Study questions: a 94-residue minibinder on an aldo/keto reductase

How does a small protein hold a surface that is part exposed strand edge, part greasy helix and part charged rim? The strand wants backbone hydrogen bonds, the greasy patches want well-fitted nonpolar side chains, and the rim wants opposite charges. The target is an aldo/keto reductase from Actinomycetes, possibly a single domain of it. Structures and binding effects alike are computed, the latter judged from how a structure prediction model scored the interface; none is measured.

Target sequence: MVGAVGAGMNQAAMLTRFVRRLDLDVVLCAGRYTLLDRSVLEELMPACAERGTSVVIGGVYNSGLLAGGTTYDYAPAPAAIRERVARLRRVCDRHGVPLAAAALRLPFGHPAVAGVLVGCRTPAEAENNAASFGREVPGALWTDLREEGLLDAAVPAPP
Starting binder sequence: GYYVRADVEQRRDKNGIFLIIKIELIDDDTGEIVLPVVLILNVDGPGKDLNKPPLVLLYEDEDGDPYAIEVEKDDDSDEDDYKVTVTLRKLPNN

Predicted complex (target, then binder):
């Protein structure tokens, strides 16, 4: 019985090989389905959709960057990344939506995604993350992201 | 050792039915919360039925001792009231 499979940056390709060879019920992939990185969509998600394997997405905030942090892989985020986050935040602000709330919702646009997992440092962070998911995200937000070149047309988004 | 505590909130919106599960691992000796985690599950989506098998989260404490946190939808759940059992099991060390 397989309940979950943890994945680093390199394991999406390995998870894809396992999904194609083993009838897995669920896999976990971290950090590859975010407002900044959708590389999970290249091979893993199509393979999971074809096989009926569900996906749990971790690392939706890119080491906290999308939740208000300033680090990226334990270092200061590069300028280009900081600028892209600022652009994402401005679109979210126009809709009254915190950036973290949009980050939590994005993966659920894909039919193979069964869930999102957020590791927290404190119980207060857990409460804040749970509350952030309670914020509805209007479809117009995703449309605006696409129009500004912040979300490719091929990326599924929630309605 | 440890014990697990979970708080489950069900939400319905335009995107589906979701369970927001706050899971806390508590140290028996100190009463401290050592692992707060939020698990958000879409229970009416096209994905696999999470009732079989249980969803398992793996945790290793500071001493290197491994544990499994198992999340399973109860048999008596329905669309209006999903119930979840969260259990903790110590795994064998190597």
């Amino acid at each position: 019985m397989v309940g979950a499979v943890g994945a680093g940056m390199n394991q999406a390709a390995m998870l894809t090989r396992f999904v194609r060879r083993l009838d897995l019920d669920v896999v976990l992939c971290a950090g590859r389905y975010t407002l900044l990185d959708r590389s999970v969509l290249e091979e893993l998600m199509p393979a999971c959709a074809e096989r009926g394997t569900s996906v749990v997405i971790g690392g939706v905030y890119n080491s906290g960057l999308l939740a208000g942090g300033t680090t990226y892989d334990y270092a200061p985020a590069p300028a280009a990344i900081r600028e892209r986050v600022a652009r994402l935040r401005r679109v979210c602000d126009r809709h009254g939506v915190p950036l973290a709330a949009a980050a939590l919702r994005l993966p659920f646009g894909h039919p193979a995604v069964a869930g999102v997992l957020v590791g927290c440092r404190t119980p207060a962070e857990a409460e804040n993350n749970a509350a952030s998911f309670g914020r509805e995200v209007p479809g117009a937000l995703w449309t605006d992201l696409r129009e500004e070149g912040l979300l490719d047309a091929a990326v599924p988004a929630p309605p | 050792g440890y014990y697990v505590r979970a708080d489950v909130e069900q939400r319905r919106d335009k995107n589906g039915i979701f369970l927001i599960i706050k899971i806390e691992l508590i140290d028996d000796d100190t009463g401290e919360i050592v692992l707060p985690v939020v698990l958000i599950l879409n229970v009416d989506g096209p994905g696999k039925d999470l009732n079989k098998p249980p969803l398992v989260l793996l945790y290793e404490d500071e001493d290197g001792d491994p544990y499994a946190i198992e999340v399973e939808k109860d048999d008596d759940s329905d669309e209006d009231d999903y119930k979840v059992t969260v259990t903790l099991r110590k795994l064998p060390n190597n």

In the starting model, the binder's third strand pairs with the target strand through backbone hydrogen bonds from Pro36, Val38, Ile40 and Asn42 to target Cys120, Val118, Val116 and Ala114. Binder Phe18 and Ile20 cover target Phe133, and binder Asp13 forms a salt bridge with target Arg105. Each candidate below is compared with the reference, meaning the best design so far.

Binder Lys48 sits in a loop and makes no steady target contact. What's K48Y likely to do to binding? Likely enhance it, so this candidate becomes the reference. The backbone of Tyr48 now hydrogen-bonds to target Ser54, while a few contacts elsewhere disappear, including Pro53 on target Asp25. The new hydrogen bond may help, but it comes from the backbone, so the contacts don't show what the tyrosine ring itself adds.

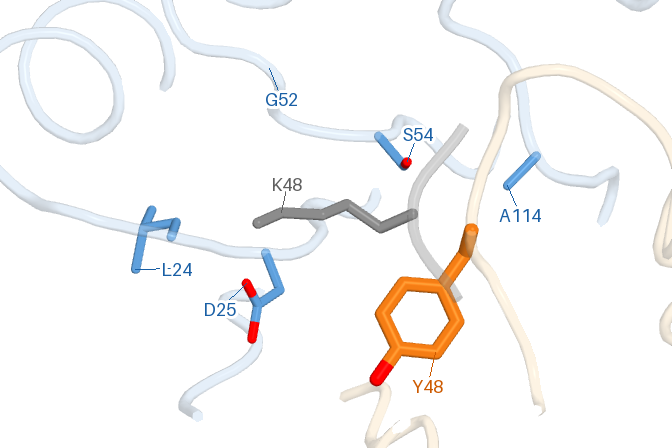
Close-up of K48Y, old side chain gray and new one orange, with target Leu24, Asp25, Gly52, Ser54 and Ala114 in blue. Here and below, any dashes link polar atoms that lie close in one sampled model; only those that persist from model to model count as bonds in the text.

Binder Pro36 lies on strand 3, against target Cys120, Arg121, Thr122 and Pro123. Predict the consequence of P36E for target engagement. Probably stronger engagement, and the swap is carried forward. Glu36 keeps the backbone pairing with Cys120 and the contacts with Thr122 and Pro123, gives up Arg121 and gains Ala126. A plausible reason is reach: glutamate's longer, flexible chain can extend to that alanine.

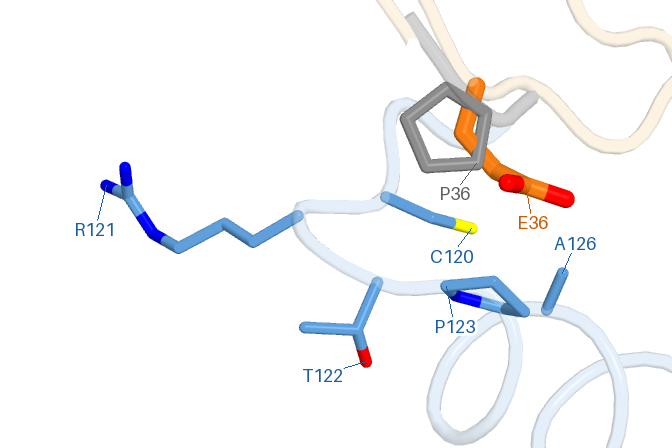
Close-up of P36E, with target Cys120, Arg121, Thr122, Pro123 and Ala126.

Two residues along the same strand, binder Val38 touches target Ala126. For my report I need a short answer, if you would be so kind: what is the expected effect of V38F on binding? Expected to diminish binding; the reference stays. Phe38 keeps the backbone pairing with Val118 but moves its side-chain contact to Asn129 and Ala130. Binder Ile20 loses Ala130, and binder Lys22 loses its salt bridge with target Glu127. The larger ring probably crowds these neighbors.

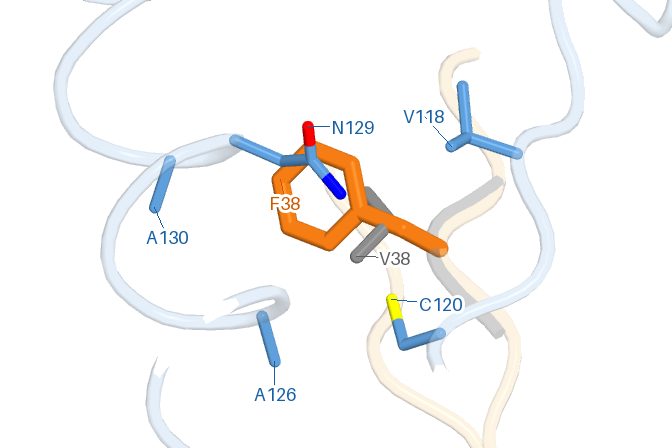
Close-up of V38F, with target Val118, Cys120, Ala126, Asn129 and Ala130.

What's E36P + L58V + E60V + I69L likely to do to binding? Likely diminish it, and by a wide margin, so the reference stands. Pro36 regains Arg121 but loses Ala126. On strands 4 and 5, Val58 and Val60 lose slight contacts, Leu69 no longer meets target Leu117, and binder Leu57 leaves target Val26 and Val56. Undoing the earlier gain at position 36 may be part of the cost, but the four swaps can't be separated here.

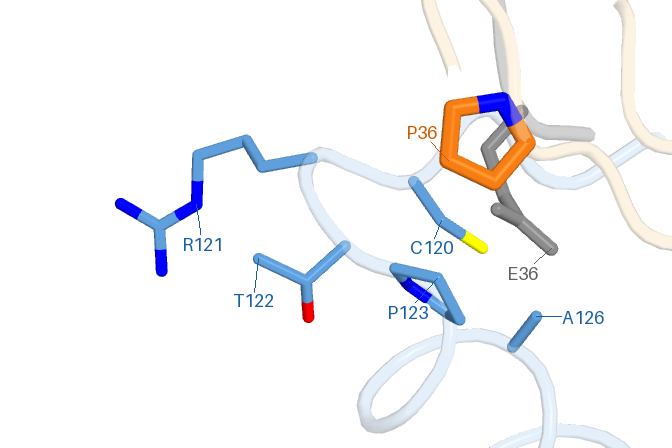
Close-up of E36P, with target Cys120, Arg121, Thr122, Pro123 and Ala126.

Predict the consequence of E36D + L57T + E60L + P66D for target engagement. Probably weaker engagement; the reference is unchanged. Asp36 holds on to Cys120 alone, Thr57 drops Val26 and Val56, and positions 60 and 66 make no steady contact. The whole binder also shifts, and binder Leu55 and Tyr59 lose nonpolar contacts. Aspartate's shorter chain and threonine's smaller, more polar one may both contribute, though neither is tested alone.

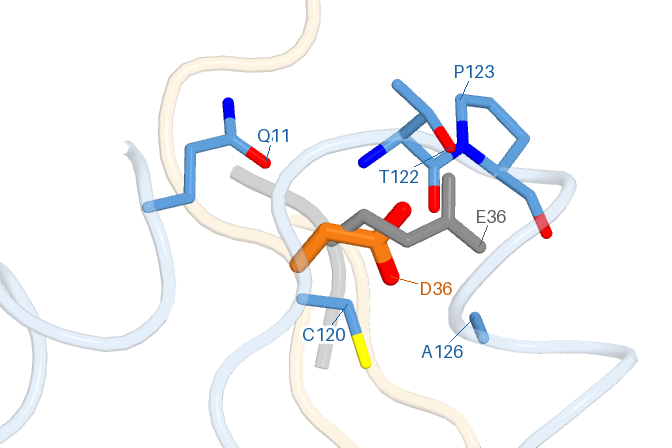
Close-up of E36D, with target Gln11, Cys120, Thr122, Pro123 and Ala126.

For a short answer in my report, what is the expected effect of E36I alone on binding? Expected to diminish binding, so Glu36 remains in the reference. Ile36 keeps Cys120, Thr122 and Pro123 but loses Ala126. Farther away, binder Ile33 leaves target Pro123, and Leu57 leaves Val26 and Val56. Isoleucine is shorter than glutamate, which may explain the lost reach to Ala126; the contacts don't explain the distant losses.

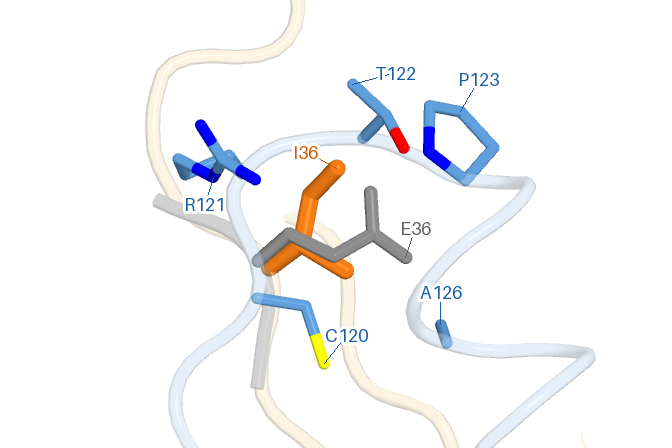
Close-up of E36I, with target Cys120, Arg121, Thr122, Pro123 and Ala126.

Binder Arg11, on strand 1, lies over target Phe133 and Gly134, and its side chain hydrogen-bonds to the backbone of Gly134. It also sits near target Arg105, a like charge. What's R11I likely to do to binding? Likely nothing, and the reference stays. Ile11 keeps only Phe133. Losing a hydrogen bond while relieving a like-charge approach may roughly balance out.

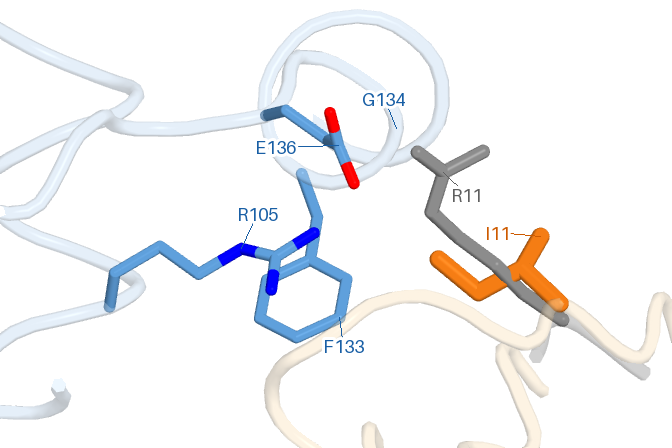
Close-up of R11I, with target Arg105, Phe133, Gly134 and Glu136.

Binder Leu41, on strand 3, only grazes target Ala114 and Gly115. Predict the consequence of L41F for target engagement. Probably much weaker engagement; the reference is kept. Phe41 presses more firmly on both residues, yet binder Leu57 loses Val26 and Val56, and Tyr59 loses Leu28. The bulkier ring may gain its own contacts at its neighbors' expense.

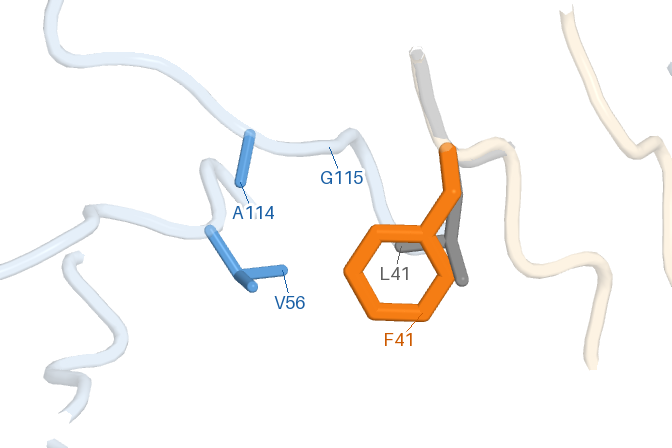
Close-up of L41F, with target Val56, Ala114 and Gly115.

Binder Gly47 sits in a loop close to target Ser54 and the stretch from Pro111 to Ala114, touching them only lightly. For my report, briefly, what is the expected effect of G47A on binding? Expected to have no effect, so the reference stays. Ala47 settles against Ala112, Val113 and Ala114, and its backbone hydrogen-bonds to Ser54. One added methyl group is a small change, which may be why so little follows.

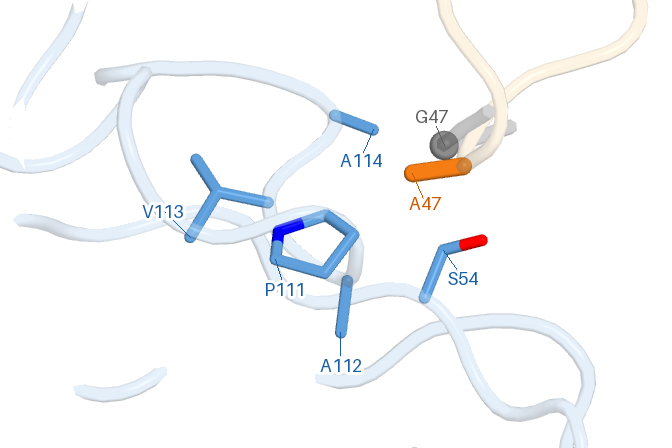
Close-up of G47A, with target Ser54, Pro111, Ala112, Val113 and Ala114.

Binder Asn42, at the end of the strand pairing, touches target Phe108 and pairs with Ala114. What's N42R likely to do to binding? Likely nothing, and the reference holds. Arg42 keeps both contacts, and its side chain adds hydrogen bonds to the backbone of Phe108, His110 and Val113. Meanwhile, binder Tyr48 loses its side-chain contact with Ser54. That loss may offset part of the gain.

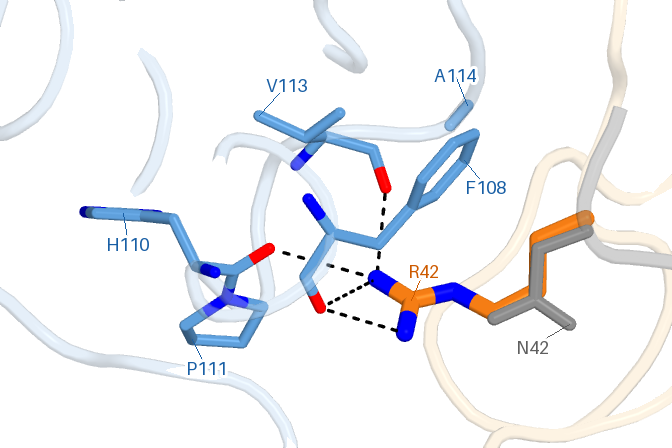
Close-up of N42R, with target Phe108, His110, Pro111, Val113 and Ala114.

Predict the consequence of K14L + E36L + V38L + L58S for target engagement. Probably no change in engagement, so the reference remains. Leu14 gives up side-chain hydrogen bonds to the backbone of target Val137 and Pro159. Leu36 retains every contact of Glu36, including Ala126. Leu38 moves to Asn129 and Ala130, as Ile20 loses Ala130 and Lys22 its salt bridge with Glu127. Ser58 barely meets Leu28. Gains and losses may cancel, but the contacts don't show how.

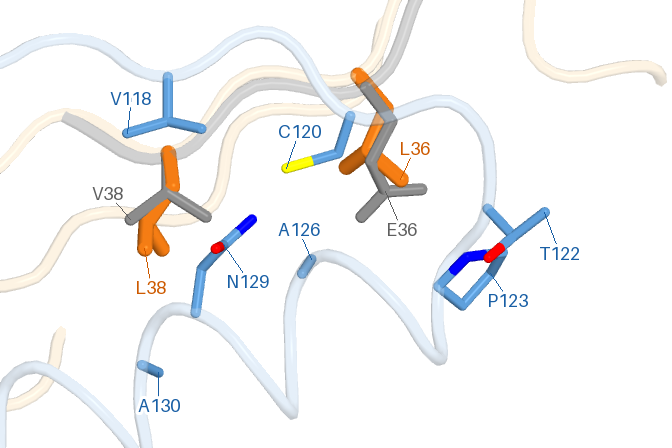
Close-up of E36L and V38L, with target Val118, Cys120, Thr122, Pro123, Ala126, Asn129 and Ala130.

Binder Asn15, in a loop, has side-chain hydrogen bonds to target Arg105 and to the backbone of Pro159. In brief, for my report, what is the expected effect of N15E on binding? Expected to have no effect; the reference stays. Glu15 forms a salt bridge with Arg105 and rests on Pro158 and Pro159. The opposite charges suit each other, but one polar arrangement may simply be replacing another.

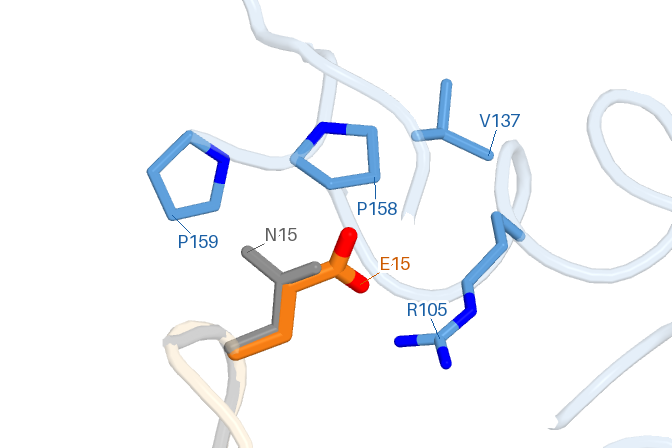
Close-up of N15E, with target Arg105, Val137, Pro158 and Pro159.

Binder Glu24, on strand 2, lies at the fringe near target Pro123. What's E24R likely to do to binding? Likely nothing, and the reference is unchanged. Arg24 makes a firmer contact with Pro123 and nothing more. Proline offers no charge for arginine to pair with, which may limit the benefit.

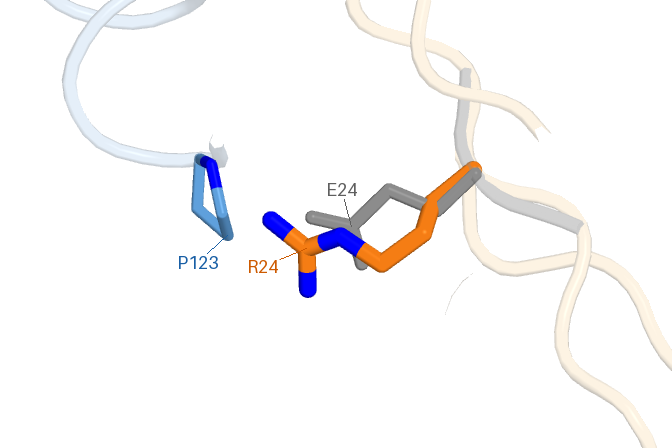
Close-up of E24R, with target Pro123.

Predict the consequence of F18L + K22R + V37I + E62D for target engagement. Probably much weaker engagement, so the reference stands. Leu18 keeps Phe133 but loses Phe108, Arg22 loses the salt bridge with Glu127, and Ile37 still meets Leu117. Position 62 touches nothing steadily. Trading an aromatic ring for a smaller side chain against two phenylalanines may hurt, but no single swap can be blamed.

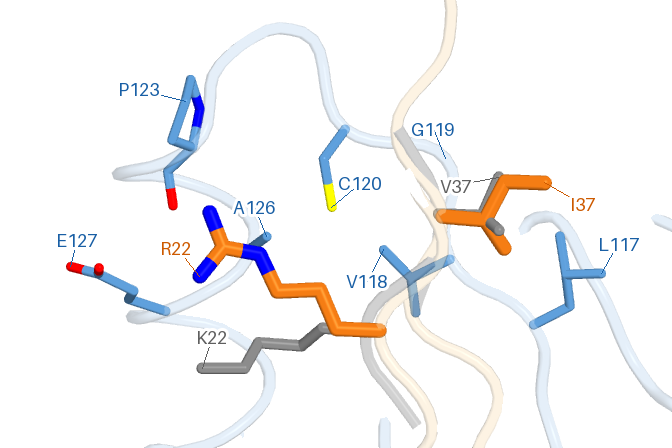
Close-up of K22R and V37I, with target Leu117, Val118, Gly119, Cys120, Pro123, Ala126 and Glu127.

What, for my report, is the expected effect of E62R on binding, at that same loop position? Expected to have no effect; the reference stays. Arg62 only brushes target Arg121, and binder Leu58 gains Val5. Two positive side chains have little reason to attract each other, consistent with no benefit.

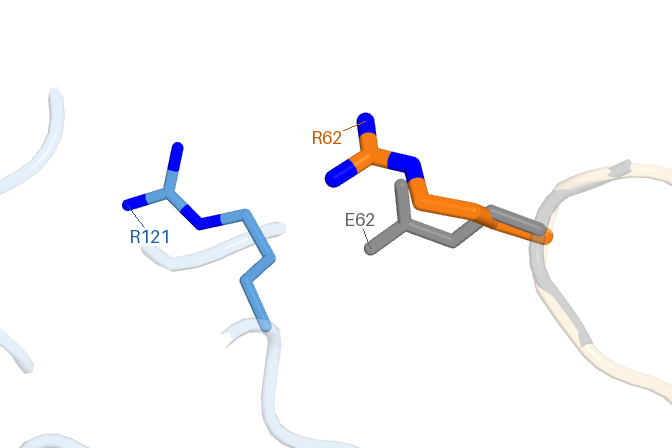
Close-up of E62R, with target Arg121.

What's N15E + N42R + G47A + P53K likely to do to binding? Likely enhance it, so this candidate becomes the reference. Glu15 and Ala47 make the contacts they make singly, while Arg42 keeps Phe108 and the Ala114 pairing without its extra hydrogen bonds. Lys53, in a loop, forms a salt bridge with target Asp25, which Tyr48 now touches too. The first three swaps each look neutral alone, so the opposite charges at position 53 may matter, but P53K isn't isolated and the combination could be responsible.

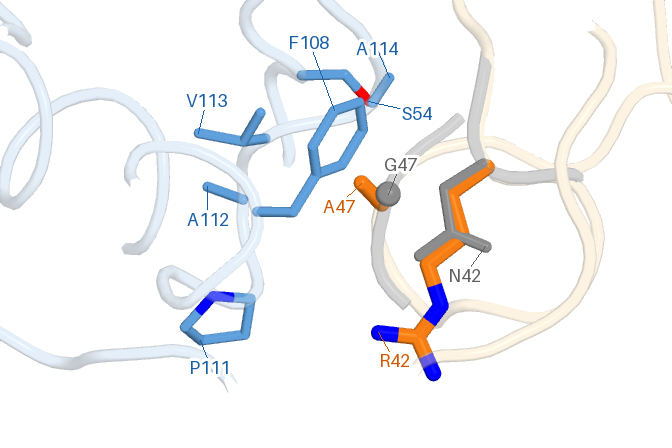
Close-up of G47A and N42R, with target Ser54, Phe108, Pro111, Ala112, Val113 and Ala114.

The overall best design carries N15E, P36E, N42R, G47A, K48Y and P53K, and is predicted to bind far better than the start.

Final binder sequence: GYYVRADVEQRRDKEGIFLIIKIELIDDDTGEIVLEVVLILRVDGPAYDLNKKPLVLLYEDEDGDPYAIEVEKDDDSDEDDYKVTVTLRKLPNN

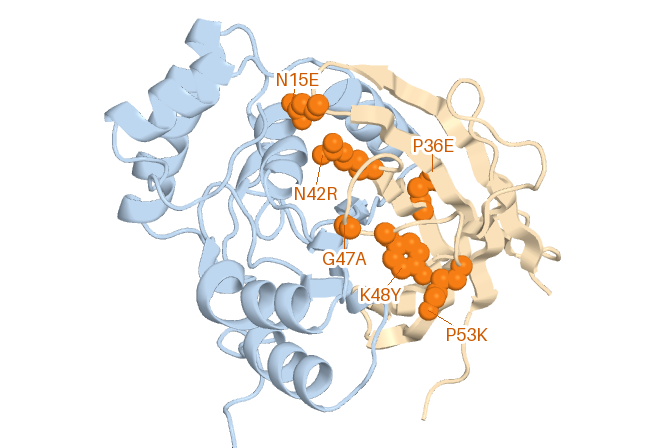
The whole final complex, target pale blue and binder pale orange, with side chains that differ from the start as orange spheres.

What does this target want from a binder? The predictions favor a strand that pairs with the target's edge through positions 36, 38, 40 and 42. At 36, they favor a long, flexible side chain that reaches Ala126: glutamate beats proline and isoleucine in single swaps, while leucine holds level only within a group. At 38, compact valine looks safer than phenylalanine; leucine, again in a group, is neutral. At 41, leucine is strongly preferred to phenylalanine.

Around that strand, nonpolar side chains at 18, 20, 55, 57 and 59 cover the greasy surface. Groups that alter 18 or 57 fare worse, though those positions are never tested alone. On the rim, charge should complement the target: negative at 15 near Arg105, positive at 22 near Glu127 and at 53 near Asp25. The evidence is modest, since N15E alone is neutral and P53K appears only in a group. Tyrosine at 48 is favored over lysine, while 11, 24 and 62 tolerate the single swaps tried. Above all, avoid bulk that gains a local contact by costing its neighbors theirs.